# Mutating an antibody Fv against RBM12

The surface this antibody Fv covers on human RNA-binding protein 12 (RBM12) is a patch of strands and adjoining loops, with a mix of aromatic, polar and basic side chains. Every structure here, and every gain, loss or tie, is computed rather than measured.

Target: FCVYLKGLPFEAENKHVIDFFKKLDIVEDSIYIAYGPNGKATGEGFVEFRNEADYKAALCRHKQYMGNRFIQVHPITK

Starting Fv: VH: QVQLVQSGAEVKKPGASVKVSCKASGYTFTSYYMNWVRQAPRQGLEWMGMIQPSEGETRLNQKFKDRVTMTRDTSTSTVYMELSSLRSEDTAVYYCARSGYETGDWYFDYWGQGTLVTVSS VL: DIVMTQTPLSLSVTPGQPASISCRSSESLLNKDGETYFYWYLHKPGQPPQLLIYLGSNRASGVPDRFSGSGSGTDFTLKISRVEAEDVGVYYCMQSYELPKTFGGGTKVEIK

A model of the two together, with the target as the first chain:
Amino acid sequence: FCVYLKGLPFEAENKHVIDFFKKLDIVEDSIYIAYGPNGKATGEGFVEFRNEADYKAALCRHKQYMGNRFIQVHPITK
Amino acid sequence: QVQLVQSGAEVKKPGASVKVSCKASGYTFTSYYMNWVRQAPRQGLEWMGMIQPSEGETRLNQKFKDRVTMTRDTSTSTVYMELSSLRSEDTAVYYCARSGYETGDWYFDYWGQGTLVTVSS
Amino acid sequence: DIVMTQTPLSLSVTPGQPASISCRSSESLLNKDGETYFYWYLHKPGQPPQLLIYLGSNRASGVPDRFSGSGSGTDFTLKISRVEAEDVGVYYCMQSYELPKTFGGGTKVEIK
């Protein structure tokens, strides 16, 4: 149960992803944030959820603000 | 029939606090953000912040973050905005305004009638 | 903060004539999803503000088709094809691309 993240702020870190999905049962070791050559997030990432209920709840956080920018949460198929 | 009904006008002295309420009806209260926007006399509109009513989380304009508290009571479908350490420049009409939560629609589709807060010595 | 700059500050328009209001943002409002997080509101005297245009060019429910929004990126225009007496008020642009949400300074429209 994975989601694809777009529009992450430049300063995004794993802790920001954890906070954005607070109250959901995320697989913390699955958090991936793409970083550019300057050490800043490129705006993409993904994270896994332990169950379908939390995965569906995570999709409902699409276009919610992380910091001062809203981000996109998309379903992903493996 | 979405309605946002605000509390009545207030007159305050500098240094006091004011708490404005906004009662929502006609929709699922916890499915939408509530925003606060103010307009001082002969001035433009200024966004103060917003609250997500289901969890009570807020996003505040940094200009106000030390003076503004936003809360809600889900049992009465009511949002509150409290502004402390009032100054004369806080004299304004204060509006609550609904915006999307789960849809990501960040525009204000419904507004309260406004609450005049006058700060005078 | 994203600064929104409106021009002109005021318009005096003969009834039935067109009007045009410009708004510039200090940063692009075009998101990677292809949407532009830009809006127009009308604030009539004695009423709360009302939404006219959302996401750059979409008319809100009940807004007459004489209102049209255009533009992308940083430059936006609201056009009123034929100004009517009921269109009097102050027009505000707004962005929701980045917090804090910010408004333009307003454009007052009057009938001469």

Numbering runs sequentially along each chain. Binder residues are labelled heavy or light, and all others are the target's. Each trial is compared with the template, the best design up to that point.

## Trial 1: light Lys32Leu

Light Lys32 sits in CDR-L1, with unknown contacts because the starting Fv cannot be placed reliably on the target. Leucine comes out level in the prediction and is not kept. It only grazes Gly7 and Gln72, apparently adding little.

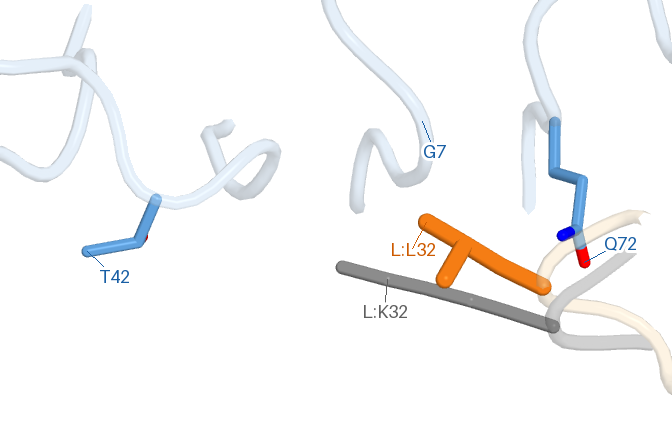
Light Lys32Leu, with the old side chain gray, the new one orange, and target Gly7, Thr42 and Gln72 blue. Only one of the repeated predictions is pictured each time, with dashes for its possible hydrogen bonds; the text goes by what most predictions agree on, which may be fewer bonds.

## Trial 2: heavy Glu102Tyr

Heavy Glu102, in CDR-H3, likewise has no assignable contacts. Swapping the acid for an aromatic ring is expected to hurt. The placement stays uncertain, so contacts cannot say why.

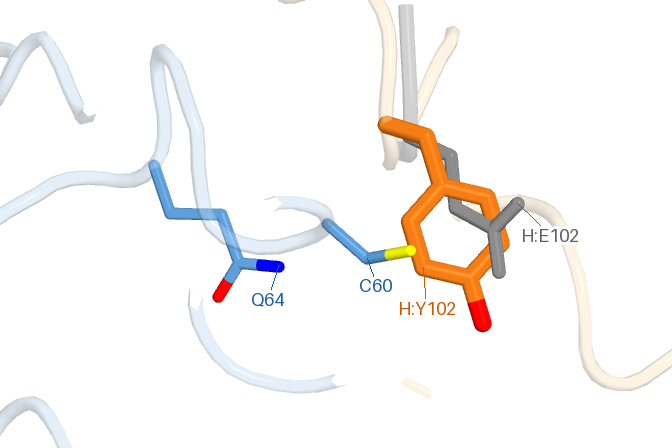
Heavy Glu102Tyr with target Cys60 and Gln64.

## Trial 3: light Lys32Thr

Light Lys32, its partners still unknown, now becomes threonine. This comes out ahead in the prediction and becomes the template. The threonine rests against Lys6, hydrogen-bonds to it through its own backbone, and also bonds to Gln72. Since leucine makes no difference, a small polar side chain probably matters more than losing the charge.

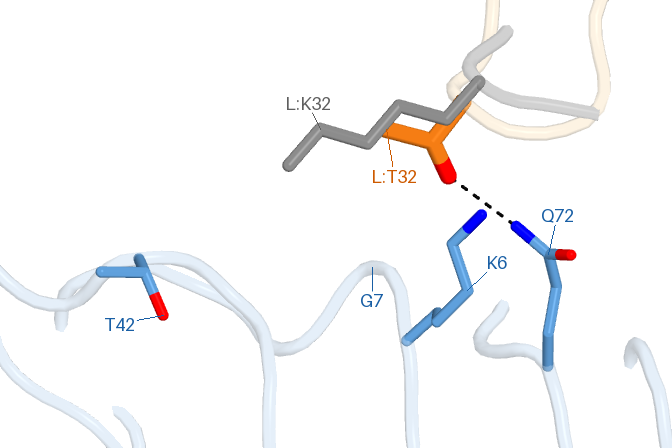
Light Lys32Thr with target Lys6, Gly7, Thr42 and Gln72.

## Trial 4: heavy Arg59Ser

In CDR-H2, heavy Arg59 lies against Tyr65 and hydrogen-bonds to the backbones of Tyr65 and Gly67. The prediction for serine is about even, so the template stands. Serine makes no lasting contact, and salt bridges to Lys23 and Lys63 vanish elsewhere, leaving the tie unexplained.

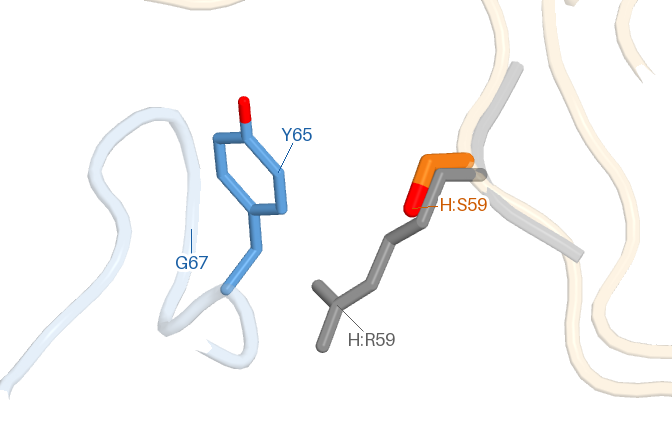
Heavy Arg59Ser with target Tyr65 and Gly67.

## Trial 5: light Lys101Tyr

Light Lys101, in CDR-L3, only brushes Tyr65. Tyrosine is expected to help greatly and is carried forward. It presses against Tyr65 and hydrogen-bonds to it, while heavy Trp106 gains a bond to the Lys63 backbone. Pairing the two rings plausibly outweighs the lost bond to Lys6 and salt bridge to Lys63.

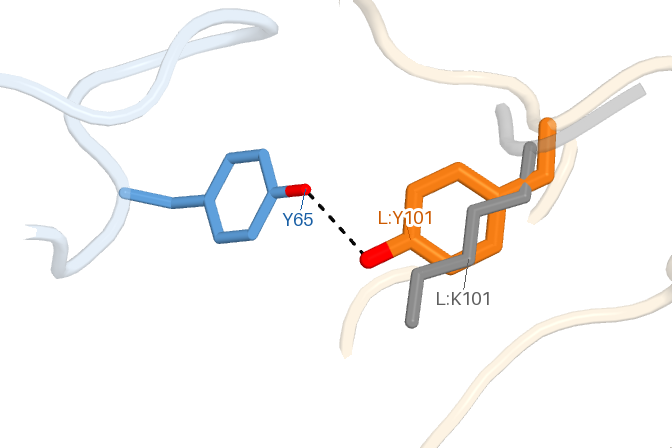
Light Lys101Tyr with target Tyr65.

## Trial 6: heavy Tyr101Leu/light Ser96Met

Heavy Tyr101 (CDR-H3) leans on Gln64 and bonds to it through its own backbone, while light Ser96 (CDR-L3) skims Tyr65 and Phe70. The pair comes out far behind in the prediction. Leucine hardly reaches His62, Lys63 and Gln64, and methionine only grazes Phe70. A looser hold on Gln64 may be responsible, but neither mutation is tested alone.

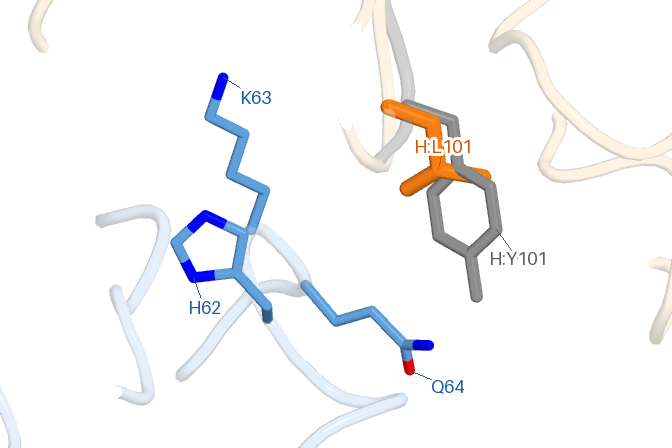
Heavy Tyr101Leu with target His62, Lys63 and Gln64, the old binder overlaid on the new pose.

## Trial 7: light Tyr97Phe

Light Tyr97, in CDR-L3, lies along Arg69 and hydrogen-bonds to it from the backbone. Removing the hydroxyl is expected to hurt. Phenylalanine keeps both contacts, so the cost may be indirect: heavy Arg59 loses its bond to Gly67, and heavy Trp106 its packing against Gln64.

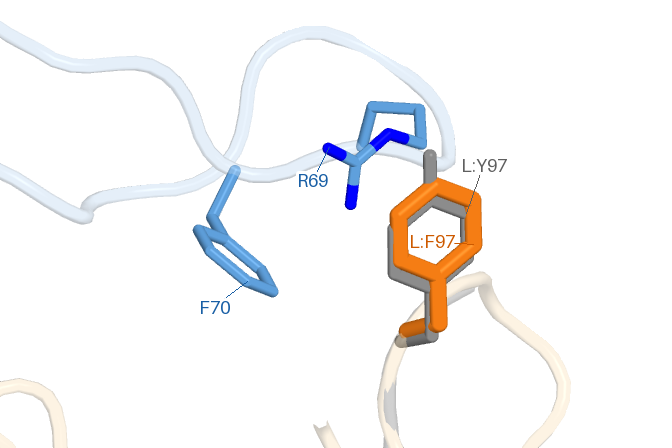
Light Tyr97Phe with target Arg69 and Phe70.

## Trial 8: light Asp33Asn

Light Asp33, in CDR-L1, makes only glancing contact with Lys63 and Gln72. Its neutral counterpart falls far behind in the prediction. The Fv can no longer be placed reliably, suggesting that the negative charge helps orient it on this basic patch.

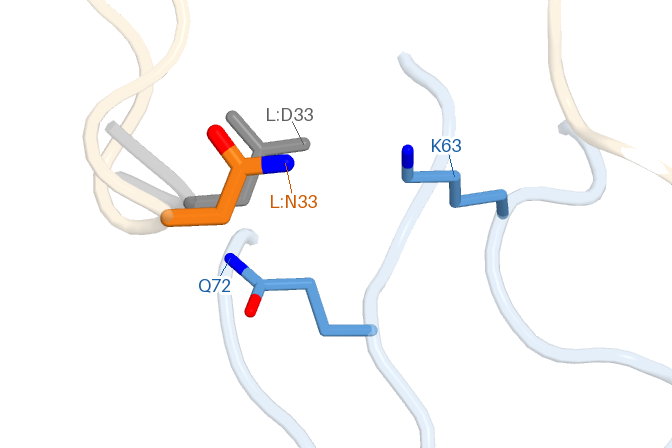
Light Asp33Asn with target Lys63 and Gln72.

## Trial 9: heavy Trp106Tyr/light Leu99Met

Heavy Trp106 (CDR-H3) covers Gln64, Tyr65 and Phe70 and bonds to the Lys63 backbone. Light Leu99 (CDR-L3) touches Tyr65 and Asn68, pairing backbones with the latter. Together, the mutations are expected to hurt. The new residues keep these contacts except that with Gln64, while light Tyr101 stops packing against Tyr65 and heavy Glu57 loses its salt bridge to Lys22. Either mutation could be responsible.

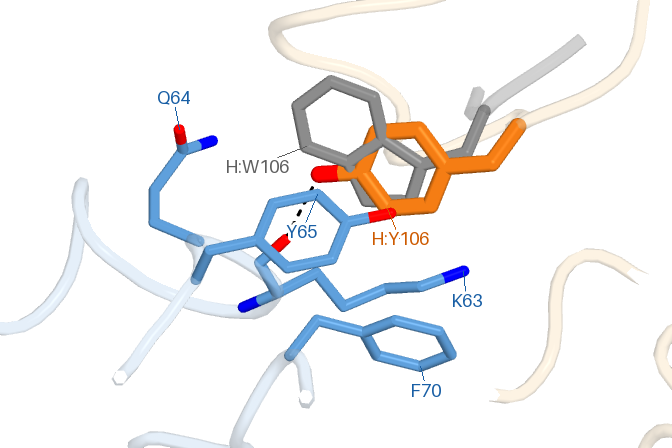
Heavy Trp106Tyr with target Lys63, Gln64, Tyr65 and Phe70.

## Trial 10: heavy Trp106Tyr/light Asn31Phe

The same heavy mutation now accompanies one at light Asn31 (CDR-L1), which bonds to Arg69 and touches Phe70. This pair comes out slightly ahead in the prediction and becomes the template. Light Phe31 spreads across Gly7, Phe70 and Gln72, heavy Tyr106 behaves as in trial 9, and light Glu98 gains a salt bridge to Arg69. The broader aromatic contact may supply the edge, though neither mutation is isolated.

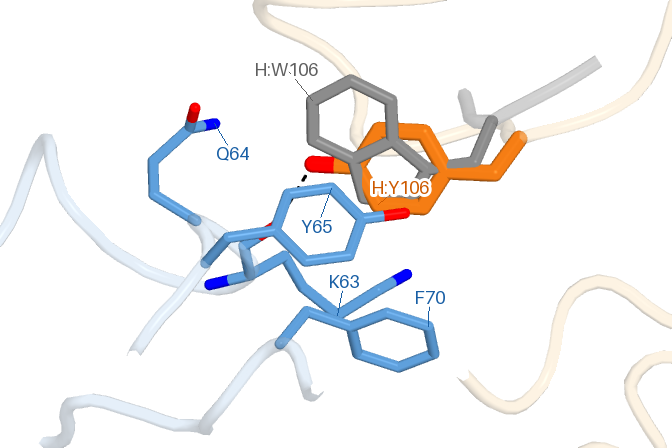
Heavy Trp106Tyr in this pairing, with target Lys63, Gln64, Tyr65 and Phe70.

## Trial 11: light Phe31Asn/light Ser96Asn

Light Phe31, lying over Gly7, Phe70 and Gln72, reverts to asparagine, and light Ser96, at the fringe of Phe70, becomes asparagine too. The prediction puts this far behind. No dependable placement remains, and losing the ring cannot be separated from possible crowding at light position 96.

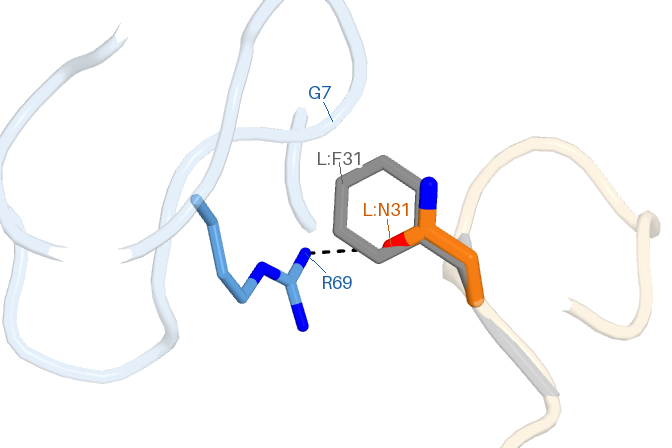
Light Phe31Asn with target Gly7 and Arg69, the old binder overlaid on the new pose.

## Trial 12: light Tyr37Met

Light Tyr37, in CDR-L1, hydrogen-bonds to Lys63 and sits against both Lys63 and Phe70. Methionine is expected to hurt badly. It retains only the Phe70 contact, suggesting that a hydrophobic chain cannot replace the ring and hydroxyl that hold Lys63.

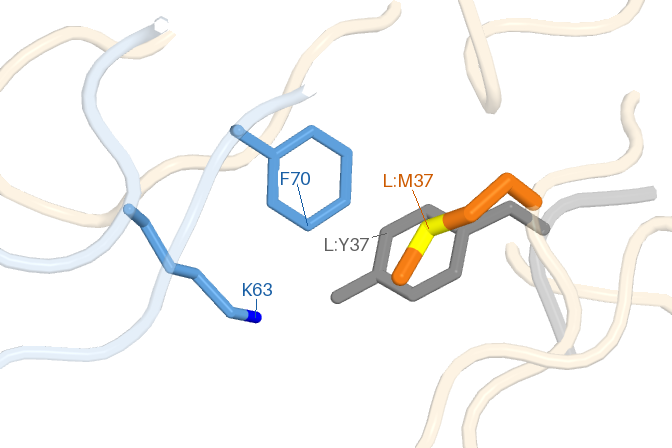
Light Tyr37Met with target Lys63 and Phe70.

## Trial 13: heavy Tyr106Gln

Heavy Tyr106 spans Tyr65 and Phe70 and bonds to the Lys63 backbone. With glutamine, the design comes out far behind in the prediction. Of these contacts, only Phe70 survives. Tryptophan and tyrosine both make all three, so the site seems to need an aromatic hydrogen-bond donor.

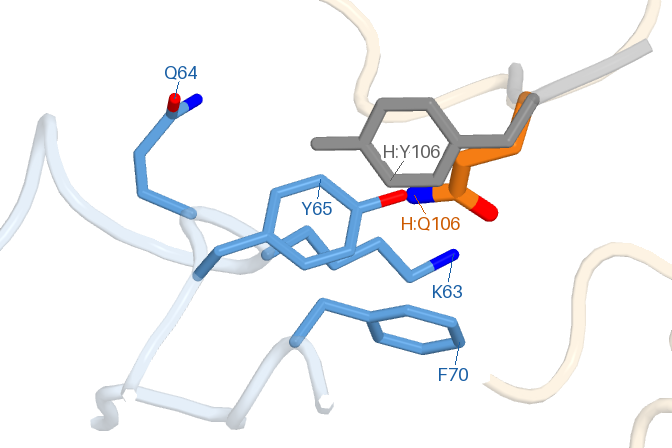
Heavy Tyr106Gln with target Lys63, Gln64, Tyr65 and Phe70.

## Trial 14: light Tyr97Lys

In this template, light Tyr97 rests on Arg69 and hydrogen-bonds to it. Lysine is expected to hurt. It merely brushes Phe70, and light Glu98 loses its salt bridge to Arg69. A positive charge is probably a poor neighbour for that arginine.

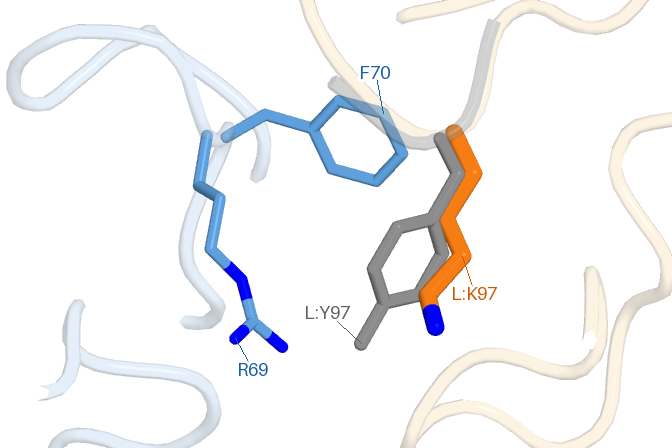
Light Tyr97Lys with target Arg69 and Phe70.

## The final design and what RBM12 wants

The best design is the one from trial 10, carrying light Lys32Thr/Lys101Tyr/Asn31Phe and heavy Trp106Tyr. It comes out far ahead of the start in the prediction, with moderate confidence in the modelled interface.

Final Fv: VH: QVQLVQSGAEVKKPGASVKVSCKASGYTFTSYYMNWVRQAPRQGLEWMGMIQPSEGETRLNQKFKDRVTMTRDTSTSTVYMELSSLRSEDTAVYYCARSGYETGDYYFDYWGQGTLVTVSS VL: DIVMTQTPLSLSVTPGQPASISCRSSESLLFTDGETYFYWYLHKPGQPPQLLIYLGSNRASGVPDRFSGSGSGTDFTLKISRVEAEDVGVYYCMQSYELPYTFGGGTKVEIK

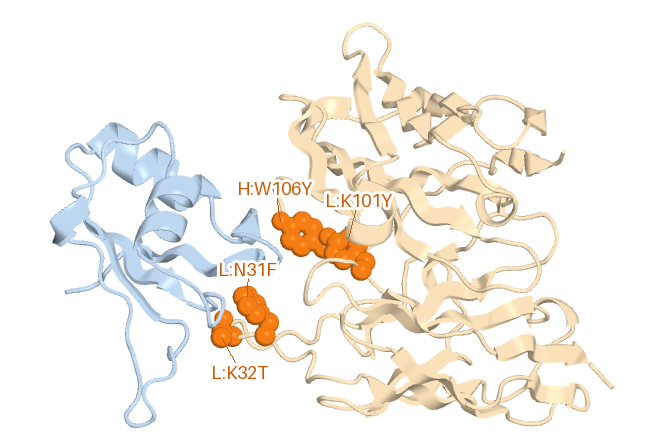
The final complex, with the target pale blue, the binder pale orange, and side chains that differ from the start as orange spheres.

The predictions favor aromatic side chains that can also hydrogen-bond, gathered around Lys63, Tyr65 and Phe70: tyrosine at light 37 and 101, and tyrosine or tryptophan at heavy 106. Around them, they favor a small polar threonine at light 32 near Gln72, an acid at light 33 near Lys63, and tyrosine at light 97 beside Arg69. Light Phe31, light Glu98, light Leu99 and heavy Tyr101 also line the interface, though their individual contributions are unresolved.

The predictions argue against replacing those central rings with flexible chains, neutralizing light Asp33, or giving light 97 a phenylalanine or a positive charge. Enlarging light Ser96 also looks risky, although it is only tried alongside other mutations.